# A nanobody against CheY, substitution by substitution

A phenylalanine projects from a helix of CheY, the bacterial chemotaxis protein, and the nanobody we start from gathers around its ring. The structures and outcomes here are all computed views of the interface, and none is a laboratory measurement.

The target: MARILIVDDAKFMRMLLTDIINKSDHEVAGEAENGRDAVQLYSQIKPDLVTMDITMPDMGGVEAVREIKQEFPDCKIIMCSAMGQQKMVVKAIEAGAKDFIVKPFDETRVIDTINRVIN

The starting binder: EVQLVESGGGLVQPGGSLTLSCAASGSSFSNLIMAWYRQAPGKKRELVAGITSNGLKKYMDSVKGRFTISRDNAKNSVYLQMNSLRAEDTAVYYCAARYYDSSSSDFDYWGQGTLVTVSS

Computed backbone of the complex, before any changes:
């Protein structure tokens, strides 16, 4: 059972991902709408894992990974990307993200990716 | 650049059924997340149902089991089948669309709406 922080500026996308996670033994411990809030909320709730969207206004996902990793070297972050964002995924992995999930979300693939990263 | 046109609204008695349709143009429909929102008088616009390009669906709690969202990518259309209608379902219903990589926190494209009235 992992406590997961969901980071995506789109409420609909957070709702979809919450529904997927709720079909597992994991739980959503918090939500953030941008990278800046994600960095702050990470320190407050200290989740086991973060799902981090790449494209967000203000602070994007790659920069958020760098900032969280700087303070919390053991953080576990999965990027959520759309098709065609491969350069940004590579940058996020270089910054310390552990894996990625491509949209549109597949329930089995999302849960399998979470389980691989938390173990 | 995406244009959305709703149809199918009207007057219906409680317990009745309606099917709303939304036709999309001006973009690749298969890359869009589609949704229905509604706005009743004096209330905020709220999500009714959404459907992803690969068919994952989300419904608000009050319509689960009564409403079904579906899409037909060949016809660039999304549908809302509304059954067991109640007075509280009275609202203007809006079709909405967005891309997965949109930087917007909300849906980007909206239709003009179609009125559904549920009354005896």
């Amino acid at each position: 059972m992992a406590r997961i922080l969901i980071v995506d500026d789109a409420k609909f996308m957070r709702m979809l991902l919450t529904d997927i996670i709720n079909k597992s033994d994991h739980e959503v411990a918090g939500e953030a709408e941008n990278g800046r809030d994600a960095v702050q909320l990470y320190s407050q709730i200290k989740p086991d894992l973060v799902t981090m969207d790449i494209t967000m206004p203000d602070m994007g996902g790659v920069e958020a990974v760098r900032e969280i990793k700087q303070e919390f070297p053991d953080c576990k972050i999965i990027m959520c990307s759309a098709m065609g964002q491969q350069k940004m995924v590579v940058k996020a992995i270089e910054a310390g993200a552990k894996d990625f999930i491509v949209k549109p979300f597949d329930e089995t693939r999302v849960i399998d990716t979470i389980n691989r990263v938390i173990n | 650049e995406v244009q959305l046109v709703e149809s199918g609204g009207g007057l219906v008695q409680p317990g009745g059924s309606l099917t709303l349709s939304c036709a999309a143009s001006g973009s690749s429909f298969s890359n869009l997340i589609m949704a229905w929102y509604r706005q009743a008088p004096g209330k905020k616009r709220e999500l009714v149902a959404g459907i992803t390009s690969n068919g994952l669906k989300k419904y608000m709690d009050s319509v689960k089991g009564r409403f079904t969202i579906s899409r037909d990518n060949a016809k660039n259309s999304v549908y809302l089948q509304m059954n067991s209608l109640r007075a509280e379902d009275t609202a203007v219903y809006y079709c909405a669309a967005r891309y997965y990589d949109s930087s917007s926190s909300d849906f980007d494209y909206w239709g003009q709406g179609t009125l559904v009235t549920v009354s005896s």

Numbering runs sequentially along each chain, not by an antibody scheme. Target Phe12 meets the binder's Ile33 in CDR1, Leu47 in the framework, Lys58 in CDR2 and Phe107 in CDR3. Each step modifies the best design so far, the parent.

## Step 1: Ile33→Val, Asp101→Tyr, Ser105→Tyr

With these substitutions in place, predicted binding is far weaker than the parent's. Valine shortens a side chain resting on target Phe12 and Met13, while the tyrosines add bulk where CDR3 only grazes CheY. No reliable pose emerges to separate these effects, and the parent stays.

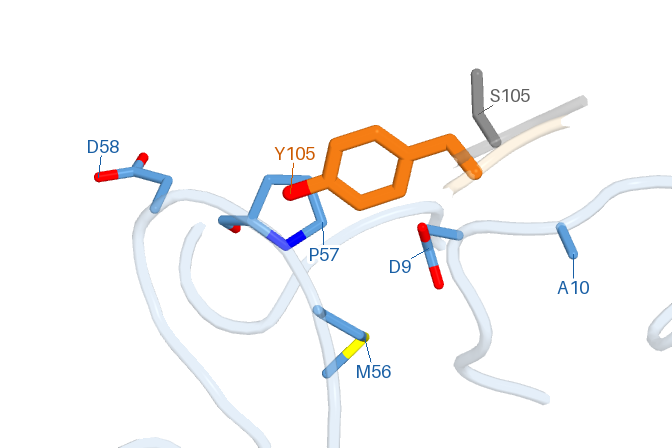
Ser105→Tyr overlaid on the parent's pose, with the old side chain gray, the new one orange, and target residues including Asp9, Ala10 and Pro57 blue. Throughout, dashed lines are the polar contacts of just the one model drawn; only those that persist from model to model count as bonds in the text.

## Step 2: Ile33→Met, Tyr100→Trp, Asp101→His

This variant is predicted to bind far worse. In the parent, CDR3's Tyr100 lies against target Met13, Lys103 and Pro104. A larger ring there, or a longer chain beside target Phe12, may fit poorly, but the variant cannot be placed with confidence.

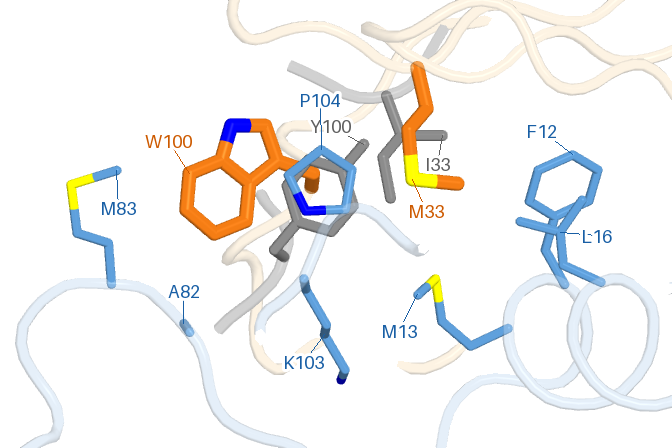
Tyr100→Trp and Ile33→Met, with target Phe12, Met13, Lys103 and Pro104.

## Step 3: Ile51→Leu, Tyr100→Gln, Ser104→Lys

With these changes, the binder likely ranks below the parent in predicted binding. Binder Ile51 and Ser104 only brush target Phe12 and Asp9, respectively, so losing the well-packed Tyr100 ring is a natural suspect. Without a dependable pose, that remains a guess.

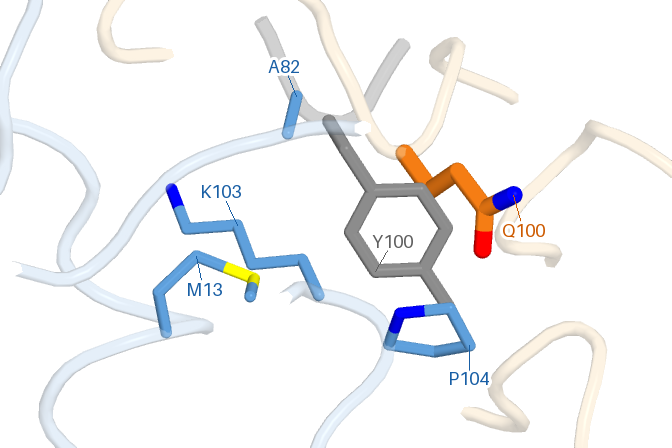
Tyr100→Gln, with target Met13, Ala82, Lys103 and Pro104.

## Step 4: Ser53→Phe, Asp101→Thr, Ser105→Pro

Of the two designs, the parent is by far the better predicted binder. All three original residues are small, polar and at the fringe of the interface. Phenylalanine could crowd target Pro104, and proline could distort CDR3, but the model settles on no convincing arrangement.

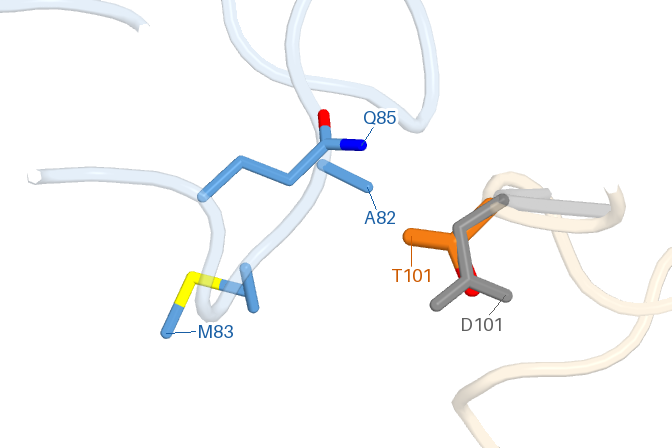
Asp101→Thr, with target Ala82, Met83 and Gln85.

## Step 5: Gly50→Met, Arg98→Val

With this pair in place, computed binding is much weaker. Binder Gly50 sits just within reach of target Phe12, where methionine may lack room, and Arg98 skims target Ala10 from the base of CDR3. The variant's pose is too uncertain to implicate either.

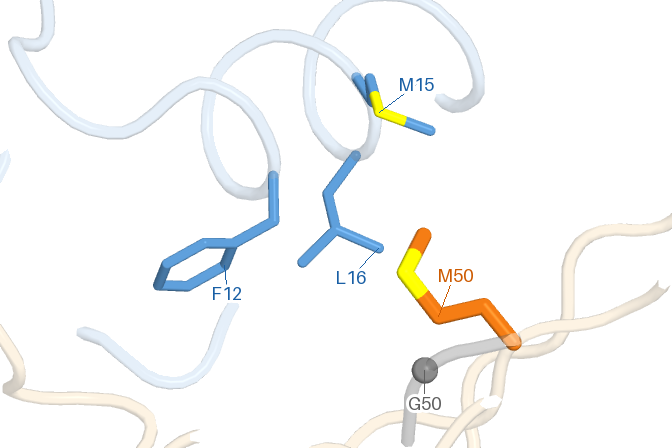
Gly50→Met, with target Phe12, Met15 and Leu16.

## Step 6: Ser53→Phe, Asn54→Val, Tyr100→Asp

Here the prediction is a worse binder. Its Val54 still meets target Pro104 but lacks the amide that hydrogen-bonds to the Phe105 backbone. Binder Asp100 gains a backbone hydrogen bond to target Lys103 yet gives up Met13, and the new Phe53 finds no lasting partner. Added packing elsewhere, on target Ile20 and Ala82, apparently does not compensate.

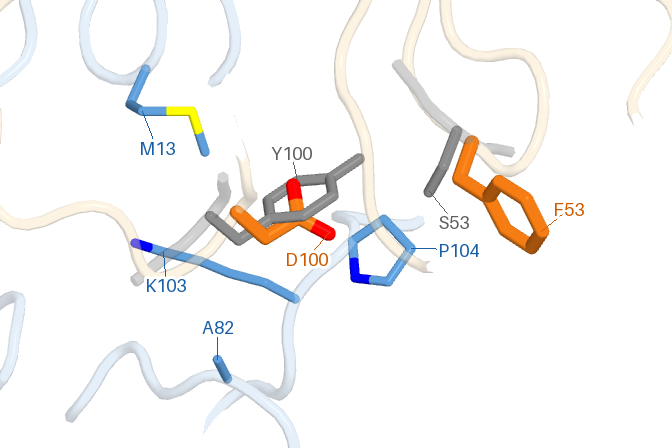
Tyr100→Asp and Ser53→Phe, with target Met13, Lys103 and Pro104.

## Step 7: Leu32→Met

With methionine here, the design likely ranks alongside the parent in predicted binding. Neither side chain at this CDR1 position holds a contact with CheY, which fits a neutral exchange. The parent is retained.

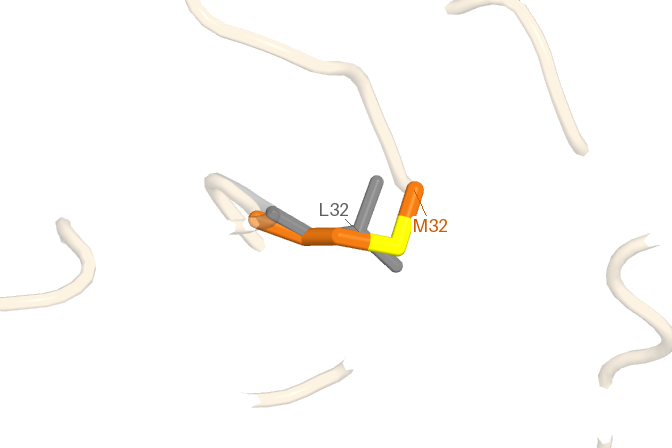
Leu32→Met, with no target residue near enough to draw.

## Step 8: Ile33→Pro

Between parent and variant, the better predicted binder is the parent. Isoleucine covers target Phe12 and Met13, whereas proline merely grazes Phe12. Binder Leu47 and Lys58 also lose their packing against that ring, suggesting that Ile33 helps seat it in the whole pocket.

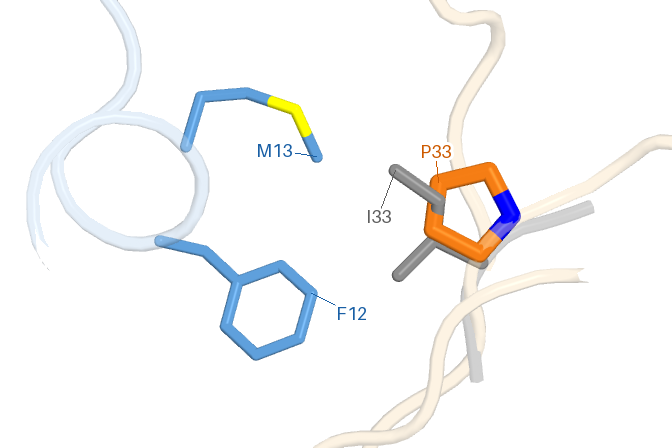
Ile33→Pro, with target Phe12 and Met13.

## Step 9: Asn54→Leu, Ser105→Ile

With these in place, modelled binding is far weaker than the parent's. Leucine cannot reproduce the hydrogen bond from binder Asn54 to the backbone of target Phe105. That is a plausible cost, though CDR3 changes too and there is no trustworthy pose to inspect.

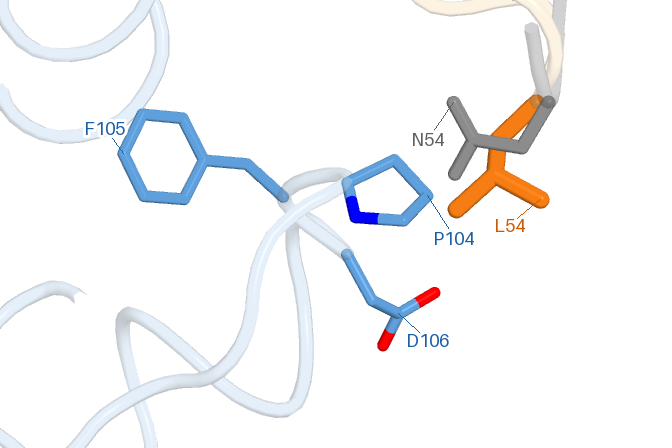
Asn54→Leu, with target Pro104, Phe105 and Asp106.

## Step 10: Ser104→Gly

This variant is predicted to bind better. Serine only brushes target Asp9, while glycine makes a backbone hydrogen bond to it. Binder Asp106 also gains packing against target Lys11 and a hydrogen bond to the Phe12 backbone. Glycine's conformational freedom probably lets CDR3 settle against the start of the helix. This becomes the parent.

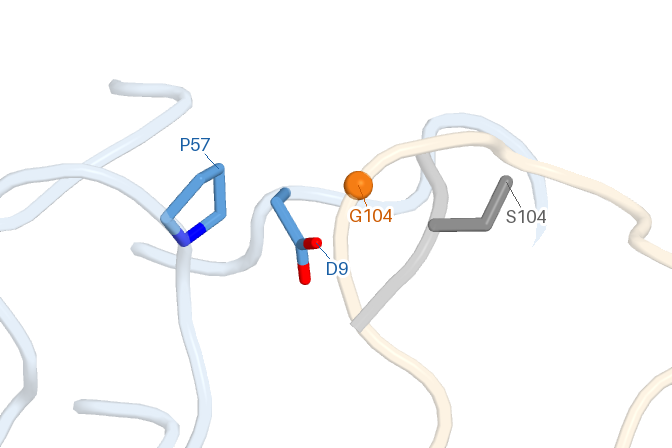
Ser104→Gly, with target Asp9 and Pro57.

## Step 11: Ser28→Asn, Asp101→Ser, Gly104→Ser

With these changes, the binder is expected to rank below the parent. Its position 28 stays off the target and 101 remains marginal. With serine back at 104, the bond to target Asp9 disappears, as does binder Asp106's hold on Lys11 and Phe12. This mirrors step 10, making the reversion the likely cause.

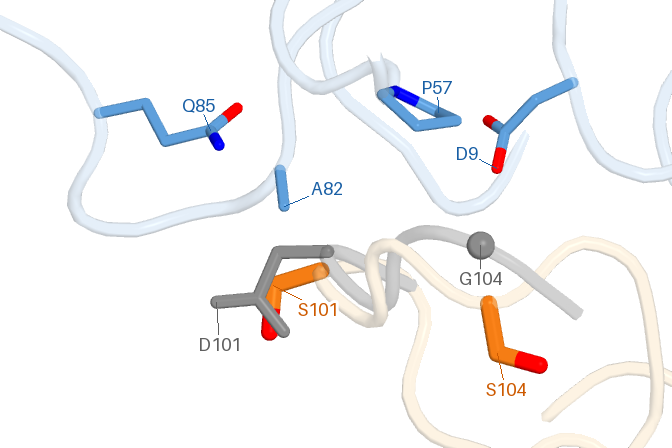
Asp101→Ser and Gly104→Ser, with target Asp9, Pro57, Ala82 and Gln85.

## Step 12: Lys58→Tyr, Ser102→Gly

Of the two designs, the parent is much the better computed binder. Tyrosine keeps lysine's packing on target Phe12 and Met15 but no longer engages Asp19, the salt-bridge partner. In CDR3, Gly102 loses a light touch on target Asp9 and Thr55, and binder Asp106 loses its bond to Phe12. An awkward ring or a loosened loop could be responsible.

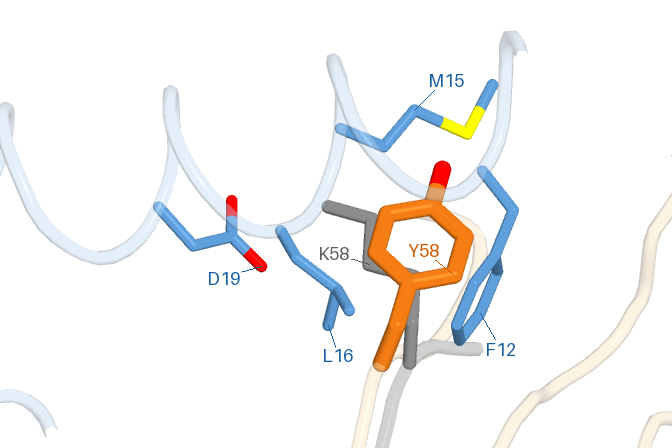
Lys58→Tyr, with target Phe12, Met15, Leu16 and Asp19.

## Step 13: Leu32→Met, Ser105→Val

With this pair in place, predicted binding is stronger, and both are carried forward. Neither position steadily touches CheY in parent or variant, so the contacts do not explain the gain. Leu32→Met alone is neutral in step 7, which points tentatively to the valine.

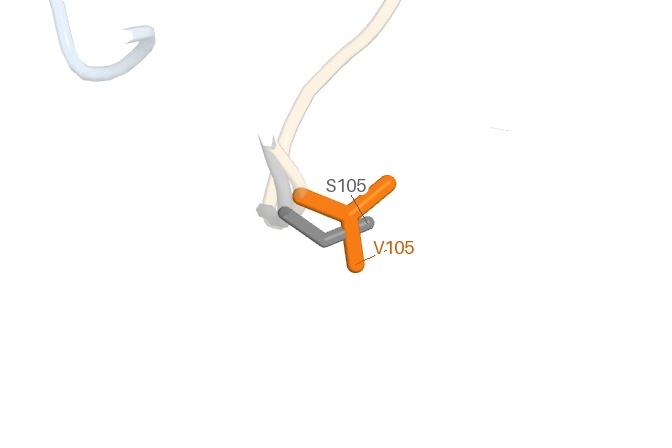
Ser105→Val, with no target residue close enough to show.

## Step 14: Arg98→Phe, Tyr100→His, Asp101→Ser

The prediction here is far worse binding. The parent's Tyr100 now adds a backbone hydrogen bond to target Lys103 to its packing. Histidine offers less hydrophobic surface, and phenylalanine removes a charge near target Ala10 and Met13. Either might unsettle CDR3, but no firm pose shows how.

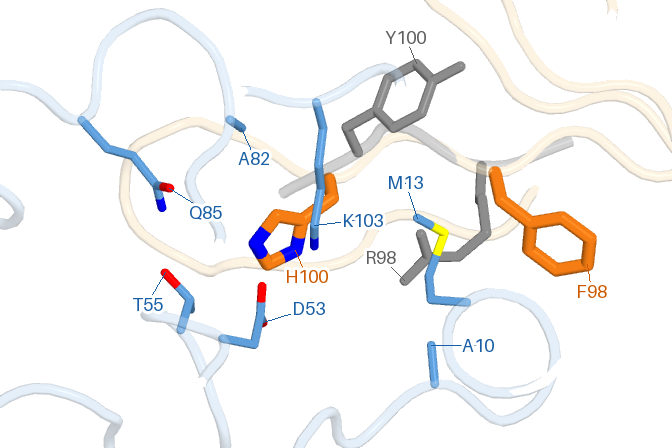
Tyr100→His and Arg98→Phe overlaid on the parent's pose, with target Ala10, Met13, Ala82 and Lys103.

## Step 15: Lys58→Ile, Ser103→Phe, Phe107→Ile

With these substitutions, the design likely ranks far below the parent in predicted binding. Binder Ile58 trades the salt bridge for packing on target Leu16, and Phe103 spreads over target Thr55, Met56 and Pro57. However, binder Ile107 loses hold of target Phe12, and CDR3's hydrogen bonds to Lys103 and Phe12 vanish. The loop seems to have shifted, perhaps through losing one ring or accommodating the other.

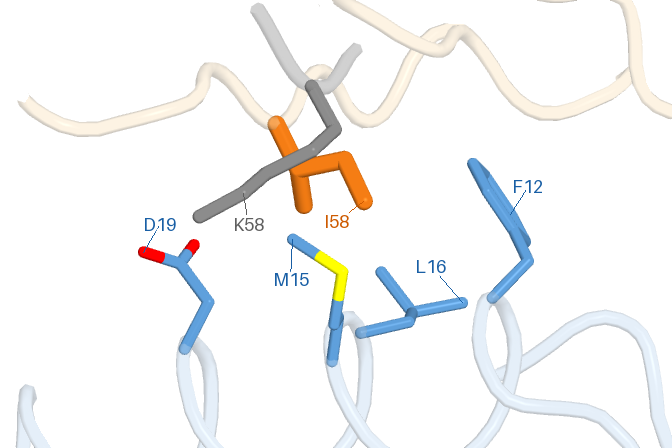
Lys58→Ile, with target Phe12, Met15, Leu16 and Asp19.

## Step 16: Gly55→Asn, Lys58→Leu, Asp108→Gln

Between parent and variant, the better predicted binder is the variant, and all three substitutions stay. Leucine lies along target Phe12, Met15, Leu16 and Asp19, so the salt bridge appears dispensable on this largely hydrophobic face. Binder Leu56 exchanges target Phe105 for Leu16, while binder Ser103 and Asp106 gain packing on Thr55 and Ala10, respectively.

The new Asn55 and Gln108 make no lasting contact, but indirect contributions cannot be excluded. Isoleucine at 58 reaches the same residues in step 15, hinting that the trouble there lies in CDR3.

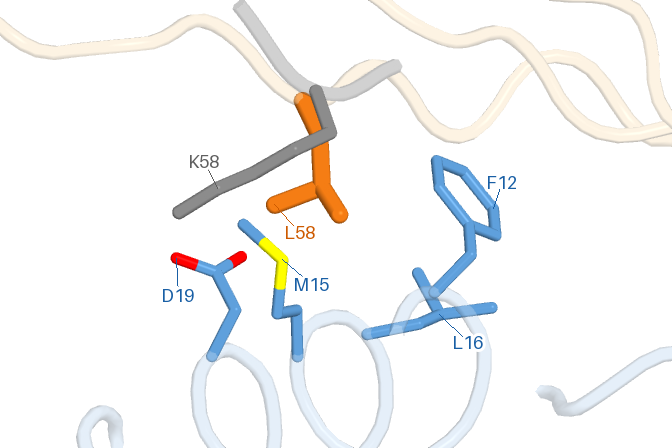
Lys58→Leu, with target Phe12, Met15, Leu16 and Asp19.

## The resulting design and what CheY asks of a binder

The best design carries Leu32→Met, Gly55→Asn, Lys58→Leu, Ser104→Gly, Ser105→Val and Asp108→Gln. It is predicted to bind far better than the start, with a confidently modelled interface.

Its sequence: EVQLVESGGGLVQPGGSLTLSCAASGSSFSNMIMAWYRQAPGKKRELVAGITSNNLKLYMDSVKGRFTISRDNAKNSVYLQMNSLRAEDTAVYYCAARYYDSSGVDFQYWGQGTLVTVSS

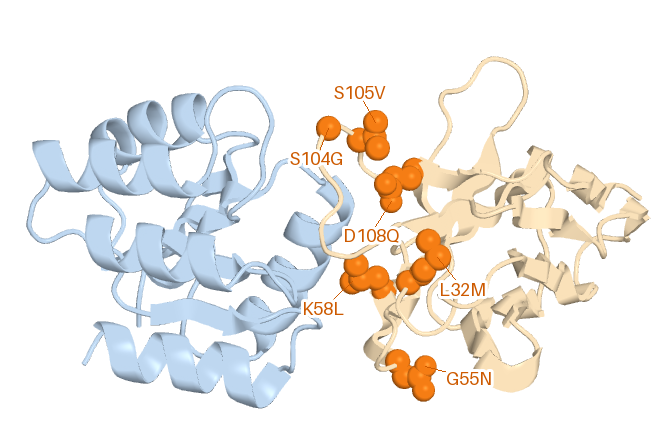
The final complex, with the target pale blue, the binder pale orange, and side chains that differ from the start as orange spheres.

The predictions favor a hydrophobic enclosure for target Phe12 and its helix, built from binder Ile33, Leu47, Leu58 and Phe107, with Thr52 and Leu56 covering target Leu16. Against the target's Lys103–Phe105 loop, they favor a hydrogen-bonding asparagine at binder position 54 and tyrosine at 100, although neither is tested alone. In CDR3 they prefer glycine at 104, which bonds to target Asp9 and appears to bring binder Asp106 onto the backbone of Lys11 and Phe12.

They disfavor proline at binder position 33, and combinations that replace Asn54, Tyr100 or Phe107 or put aromatic bulk at lightly touching positions such as 53, 101, 103 and 105. Added packing seems worthwhile only while the Phe12 pocket and the surrounding backbone hydrogen bonds stay intact.